# Minibinder substitutions against a DUF2059 domain-containing protein

The target is a DUF2059 domain-containing protein from Candidatus Magasanikbacteria.

Target sequence: MLQQPRQFSFLESTIYAMMDEAGLSAMSEETMNQFLPQFVAEAERRIGLAYTALLDEKGAEAFAALFEGDDISPADIQAFLEAHVPKYQTIAQNTLNDFAKEFKTAVAEIE

Starting binder sequence: GYEDMTEEEVREKVRALQRELKDLIISDENNAEEIEEVYDELREVVRANKDKISEADLEISLFLFIFAIAKVYLLQQ

Backbone model:
Amino acid sequence: MLQQPRQFSFLESTIYAMMDEAGLSAMSEETMNQFLPQFVAEAERRIGLAYTALLDEKGAEAFAALFEGDDISPADIQAFLEAHVPKYQTIAQNTLNDFAKEFKTAVAEIE
Amino acid sequence: GYEDMTEEEVREKVRALQRELKDLIISDENNAEEIEEVYDELREVVRANKDKISEADLEISLFLFIFAIAKVYLLQQ
Repeated sequence: MLQQPRQFSFLESTIYAMMDEAGLSAMSEETMNQFLPQFVAEAERRIGLAYTALLDEKGAEAFAALFEGDDISPADIQAFLEAHVPKYQTIAQNTLNDFAKEFKTAVAEIE
Repeated sequence: GYEDMTEEEVREKVRALQRELKDLIISDENNAEEIEEVYDELREVVRANKDKISEADLEISLFLFIFAIAKVYLLQQ
């Protein structure tokens, strides 16, 4: 339960850990700063595509309706995902795991 | 630049960009370039001011990033 309100804020640290496990943390700070945002954006893209693929017509309507209020809260986001993207936390984790496997394979092939 | 902003000014800027980004995401228009511009600006404000942004505003921003970048990708297919 401690991770639900912060499901997305772990993304940057997760990608950093992925880069570290692949051996890239030995690189300069400049190089890490250059690549980290790009890999975070790719992870975001993969998660977003996975979520979007699971939204049916009712989910798409609820997504649009979510934004018709004054302000969005983390509770509103959680309720939306629980209702329209079942197992959204697992989907995000599986997406990140798959990305990490591809990343490690790609780094190993460069040698 | 962003280095002169108070905590209140950062919060107001973040929330304004969040509203702009959500409007672009829900629009029916082919607006990938506009989404990218607002996405990049919000991402930079968040990166540069991470110590001044509440956990709630961070989570809302990240939620919007996920759907913004997915919409841009789908529009460019």

All structures and binding changes here are computed predictions, unconfirmed by measurement.

## The hydrophobic patch and the end of helix 3

Think of F63I, in binder helix 3, as a large downgrade to predicted binding. Binder Phe63 nestles among target Phe8, Phe63, Leu66, Phe67, Ile77 and Phe80, whereas isoleucine reaches only Ile77. A short, branched side chain probably cannot fill this aromatic-rich pocket. The starting design remains the incumbent.

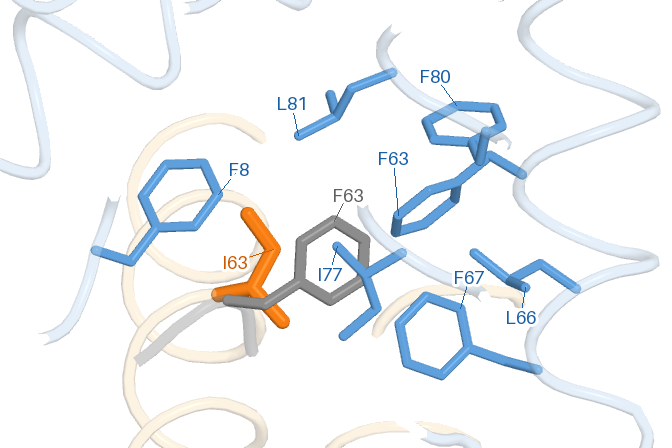
Binder F63I, with the old side chain gray and the new one orange, among target Phe8, Phe63, Leu66, Phe67, Ile77, Phe80 and Leu81 in blue. These views use one predicted model apiece and draw its polar contacts as dashes; the text follows the consensus of the predictions, so the two can differ.

According to the prediction, the I25V mutant binds about as well as the incumbent. Valine is one carbon smaller, yet it keeps this helix 1 position against target Phe63, which suggests that the extra carbon contributes little. The binder keeps Ile25.

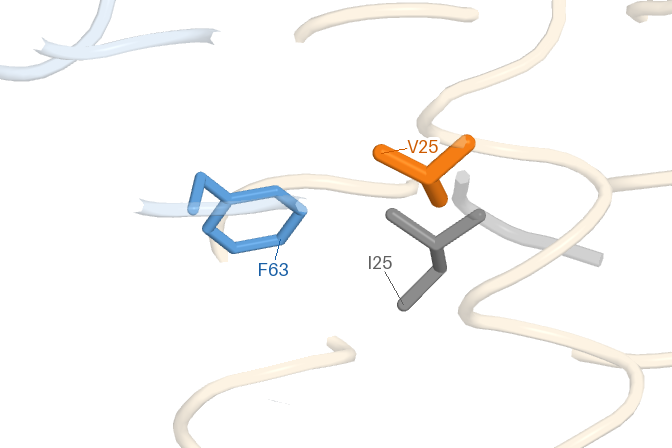
Binder I25V beside target Phe63.

Entry note: the Y73L mutant, altered near the end of helix 3, is predicted to bind far less tightly than the incumbent. Binder Tyr73 rests on target Leu49, and leucine touches both Leu49 and Arg45, so the local contacts do not explain the drop. A wholly nonpolar side chain may be a poor neighbour for the charged arginine. The tyrosine stays.

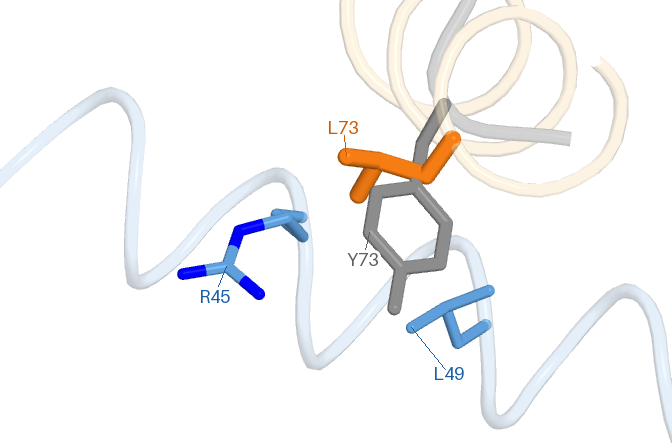
Binder Y73L with target Arg45 and Leu49.

The F63M mutant's modelled grip on the target is looser than the incumbent's. Methionine retains target Phe67, Ile77 and Phe80 but loses Phe8, Phe63 and Leu66, and binder Glu59 gives up a hydrogen bond to the backbone of target Ser9. The penalty is milder than with isoleucine, plausibly because a longer, flexible chain fills more of the space left by the ring. Binder Phe63 is retained.

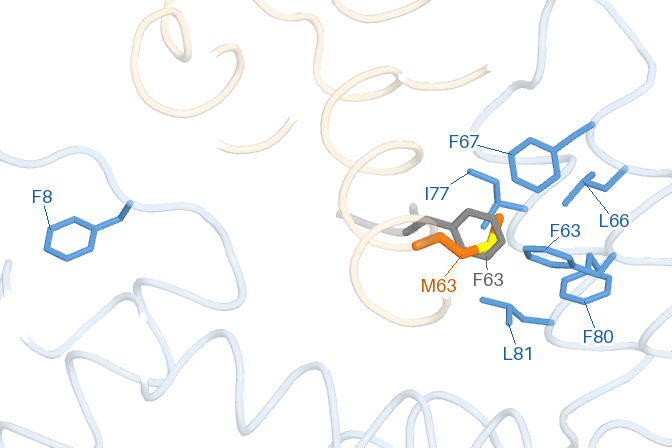
Binder F63M among target Phe8, Phe63, Leu66, Phe67, Ile77, Phe80 and Leu81.

Under evaluation next is L74R, and the resulting binder is predicted to be about as tight as the incumbent. At this position late in helix 3, arginine preserves leucine's contact with target Leu49 and adds a hydrogen bond to target Thr52. The cost of ordering and partly desolvating a long, charged side chain may cancel that gain. The substitution is dropped.

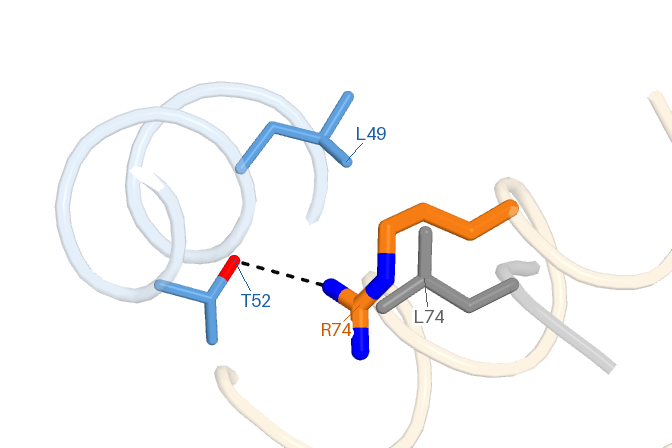
Binder L74R beside target Leu49 and Thr52.

## Helix 3 along target Glu44 and Arg45

With I69L, the binder is predicted to hold the target more firmly. Binder Ile69 lies against target Glu44 and Arg45, and leucine keeps both while also reaching Ala41. Binder Phe65 now meets target Glu44 and binder Glu59 meets target Pro74, although binder Glu55 stops packing against target Arg6. Moving the branch point outward probably fits this surface better, and leucine also favors a helix more than isoleucine does. This mutant becomes the incumbent.

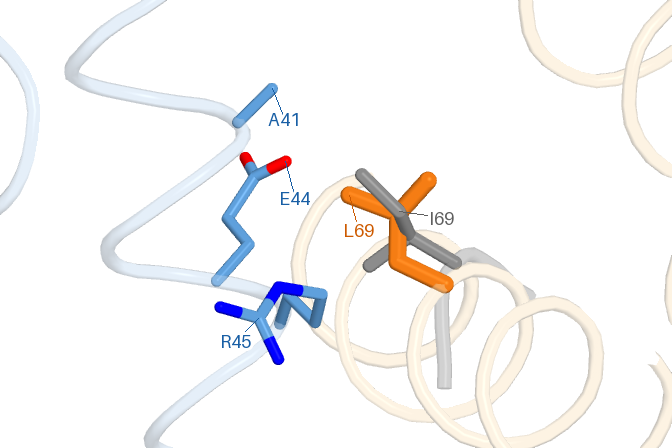
Binder I69L against target Ala41, Glu44 and Arg45.

Think of F65Y as a neutral substitution for predicted binding. Either ring at this helix 3 position leans on target Glu44, and the added hydroxyl finds no hydrogen bond across the interface. Binder Glu59 loses backbone hydrogen bonds to target Gln7 and Phe8, along with its packing against Phe8, at no evident net cost. The binder keeps Phe65.

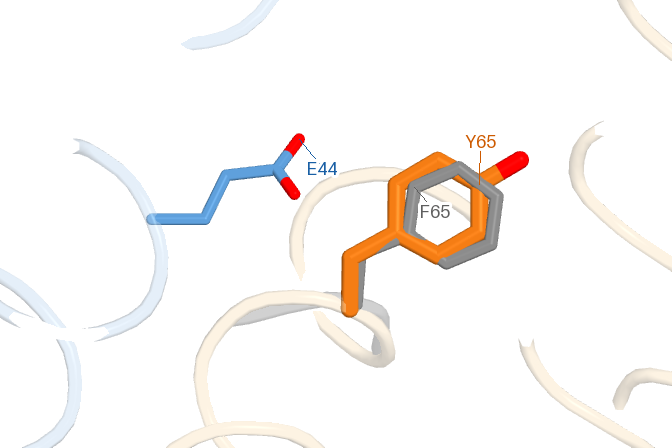
Binder F65Y beside target Glu44.

According to the prediction, the Y73E mutant binds much as the incumbent does. In the I69L background, binder Tyr73 touches target Arg45 as well as Leu49. Glutamate keeps both contacts and forms a salt bridge with the arginine. Given leucine's poor showing here, the position may need a polar tip more than an aromatic ring. Y73E is not carried forward.

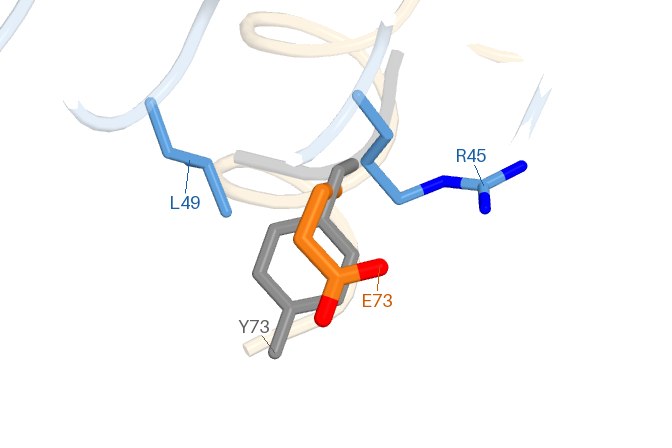
Binder Y73E with target Arg45 and Leu49.

## Along helix 3 and across to helix 1

Entry note: the L74K mutant is expected to bind about as tightly as the incumbent. Lysine touches target Leu49 just as leucine does, presumably through its hydrocarbon stem, and binder Phe67 picks up a contact with target Thr52. As with arginine, the charge seems tolerated without being useful. Binder Leu74 stays.

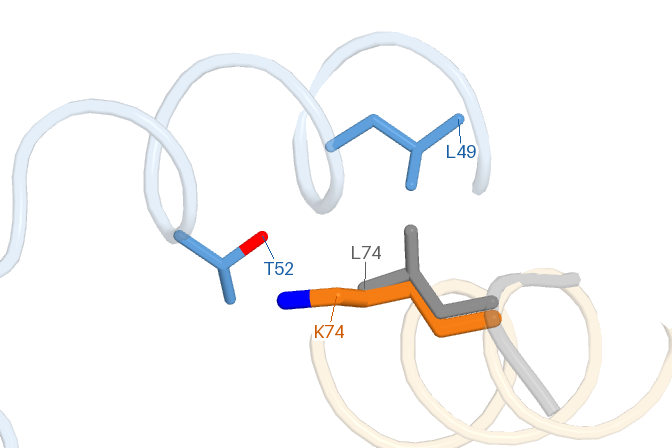
Binder L74K near target Leu49 and Thr52.

The L58R mutant's computed grip is essentially no tighter or looser than before. Early in helix 3, binder Leu58 only grazes target Ser9, and arginine finds no lasting partner, so this position probably contributes little. Among other shifts, binder Leu62 gains contact with target Glu44, while the salt bridge from binder Lys50 to target Glu12 disappears. The incumbent is unchanged.

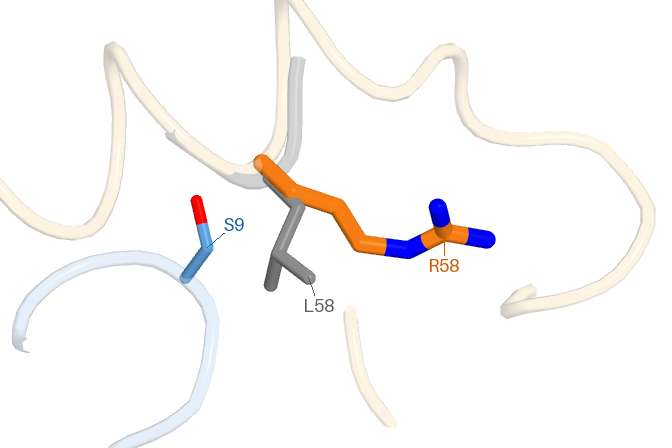
Binder L58R near target Ser9.

The substitution being evaluated is L69F, and the result is a far looser predicted binder than the incumbent. Phenylalanine still touches target Ala41 and Arg45 but loses leucine's contact with Glu44. That is a small change for so large a drop. A likely reading is that the rigid ring is too bulky to settle against the target helix where leucine and isoleucine fit. The binder keeps Leu69.

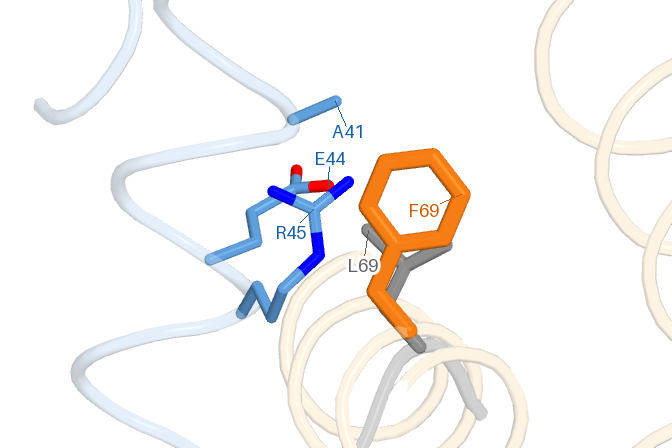
Binder L69F against target Ala41, Glu44 and Arg45.

With I25F, the modelled binder holds the target about as firmly as before. The ring keeps isoleucine's contact with target Phe63 and extends to target Phe67, while neighbouring binder Ile26 trades the former for the latter. Binder Lys50 and Glu59 lose their respective links to target Glu12 and Arg6. Together with the valine result, this suggests a site that accepts hydrophobic side chains of quite different sizes. Binder Ile25 is retained.

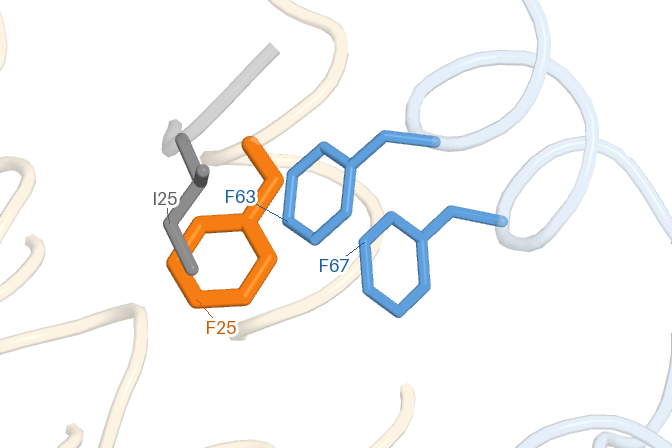
Binder I25F beside target Phe63 and Phe67.

Think of F65W as neutral for predicted binding. Tryptophan, like phenylalanine and tyrosine, meets only target Glu44, so the larger ring apparently finds nothing more to cover. Binder Leu62 also comes against that glutamate, while binder Glu59 lets go of target Arg6 and Gln7. The substitution is not kept.

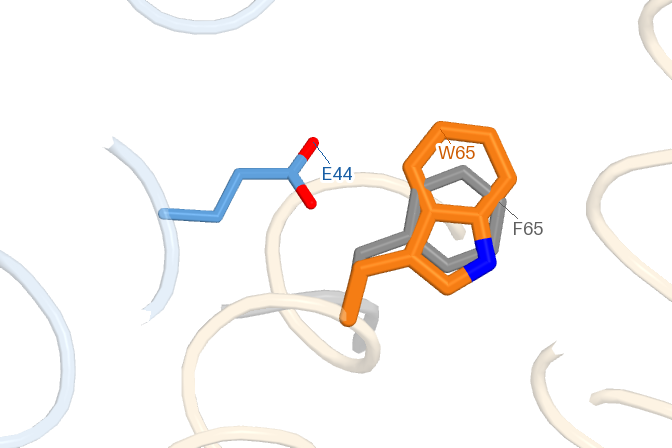
Binder F65W beside target Glu44.

According to the prediction, the L74H mutant binds on a par with the incumbent. Histidine takes over leucine's contact with target Leu49, and binder Phe67 again gains target Thr52. Every side chain tried at binder position 74 reaches target Leu49, which may be all this site asks. The leucine stays.

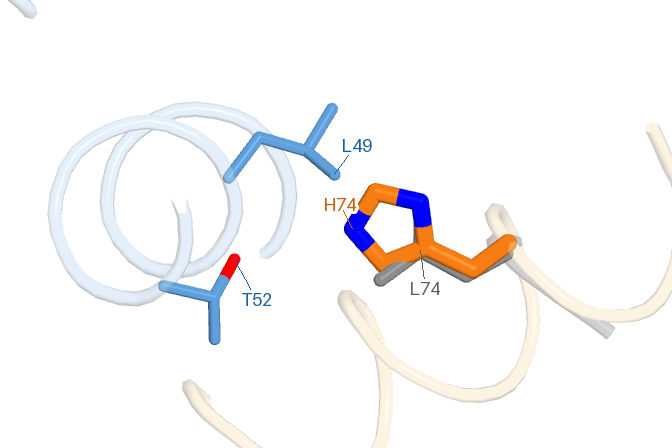
Binder L74H near target Leu49 and Thr52.

## Charged partners of helices 2 and 3

Entry note: the R43K mutant, altered in helix 2, is predicted to bind more tightly than the incumbent. Lysine preserves arginine's salt bridge with target Glu44. Elsewhere, binder Arg19 forms a new salt bridge with target Asp71, and binder Glu59 releases target Arg6 and Gln7. Lysine's compact charged group may fit more easily beside the other binder residues gathered around target Glu44, though the contacts do not settle the cause. R43K joins I69L in the new incumbent.

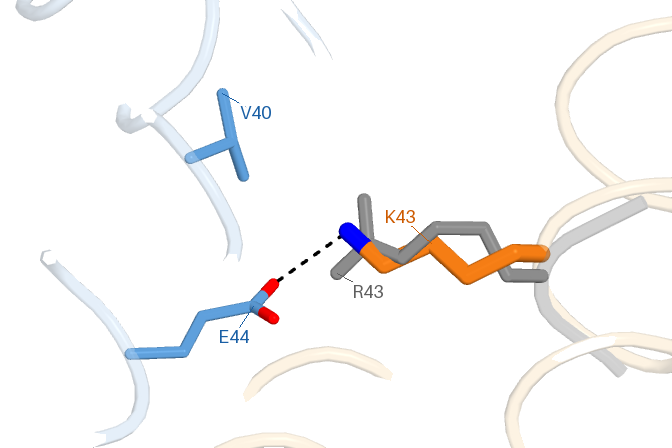
Binder R43K with target Val40 and Glu44.

When Y73E is made on this new background, the mutant's predicted grip is about the same as the incumbent's. Glutamate again keeps tyrosine's contacts with target Arg45 and Leu49 and adds a salt bridge to Arg45, while the bridge from binder Arg19 to target Asp71 is lost. These changes may offset each other, or each may be worth little in competition with water. The binder keeps Tyr73.

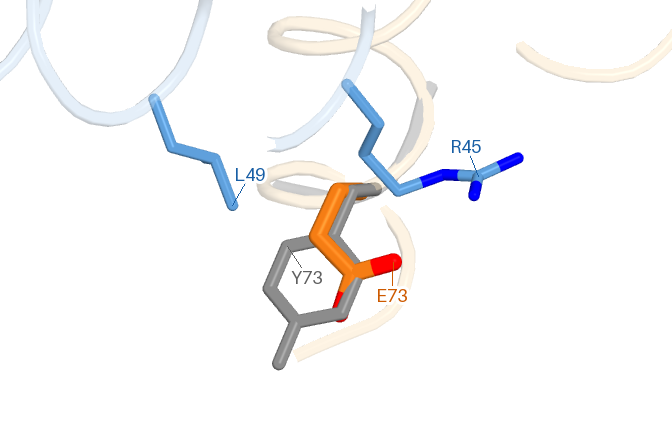
Binder Y73E beside target Arg45 and Leu49.

## The whole interface

The best design carries I69L and R43K, and it is predicted to bind far better than the starting design, with a confidently modelled interface.

Final binder sequence: GYEDMTEEEVREKVRALQRELKDLIISDENNAEEIEEVYDELKEVVRANKDKISEADLEISLFLFIFALAKVYLLQQ

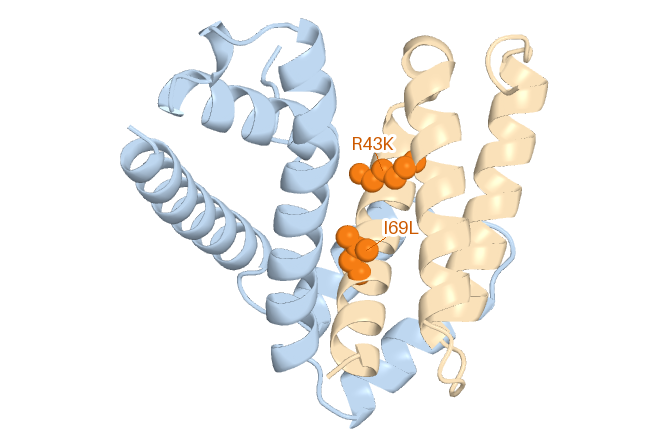
The whole final complex, with the target pale blue, the binder pale orange and the substituted binder side chains Lys43 and Leu69 as orange spheres.

The predictions favor an interface built on binder helix 3, with phenylalanine at position 63 filling the pocket around target Phe63, Leu66, Phe67, Ile77 and Phe80. They prefer leucine at binder position 69, against target Ala41 and Arg45, and lysine at position 43, paired with target Glu44. Binder position 73 does about equally well with tyrosine or glutamate, both of which offer a polar tip near target Arg45. Binder Ile60, Leu62, Ile66, Phe67 and Ala70 extend the nonpolar face, but their individual importance is untested.

Binder positions 25, 58, 65 and 74 accept every replacement tried, although only hydrophobic residues are sampled at 25 and only aromatic ones at 65. Extra bulk or a new hydrogen bond at these sites brings no predicted gain. The substitutions to avoid, by these predictions, are a smaller nonaromatic side chain at binder position 63, a bulky phenylalanine at 69 and a nonpolar leucine at 73.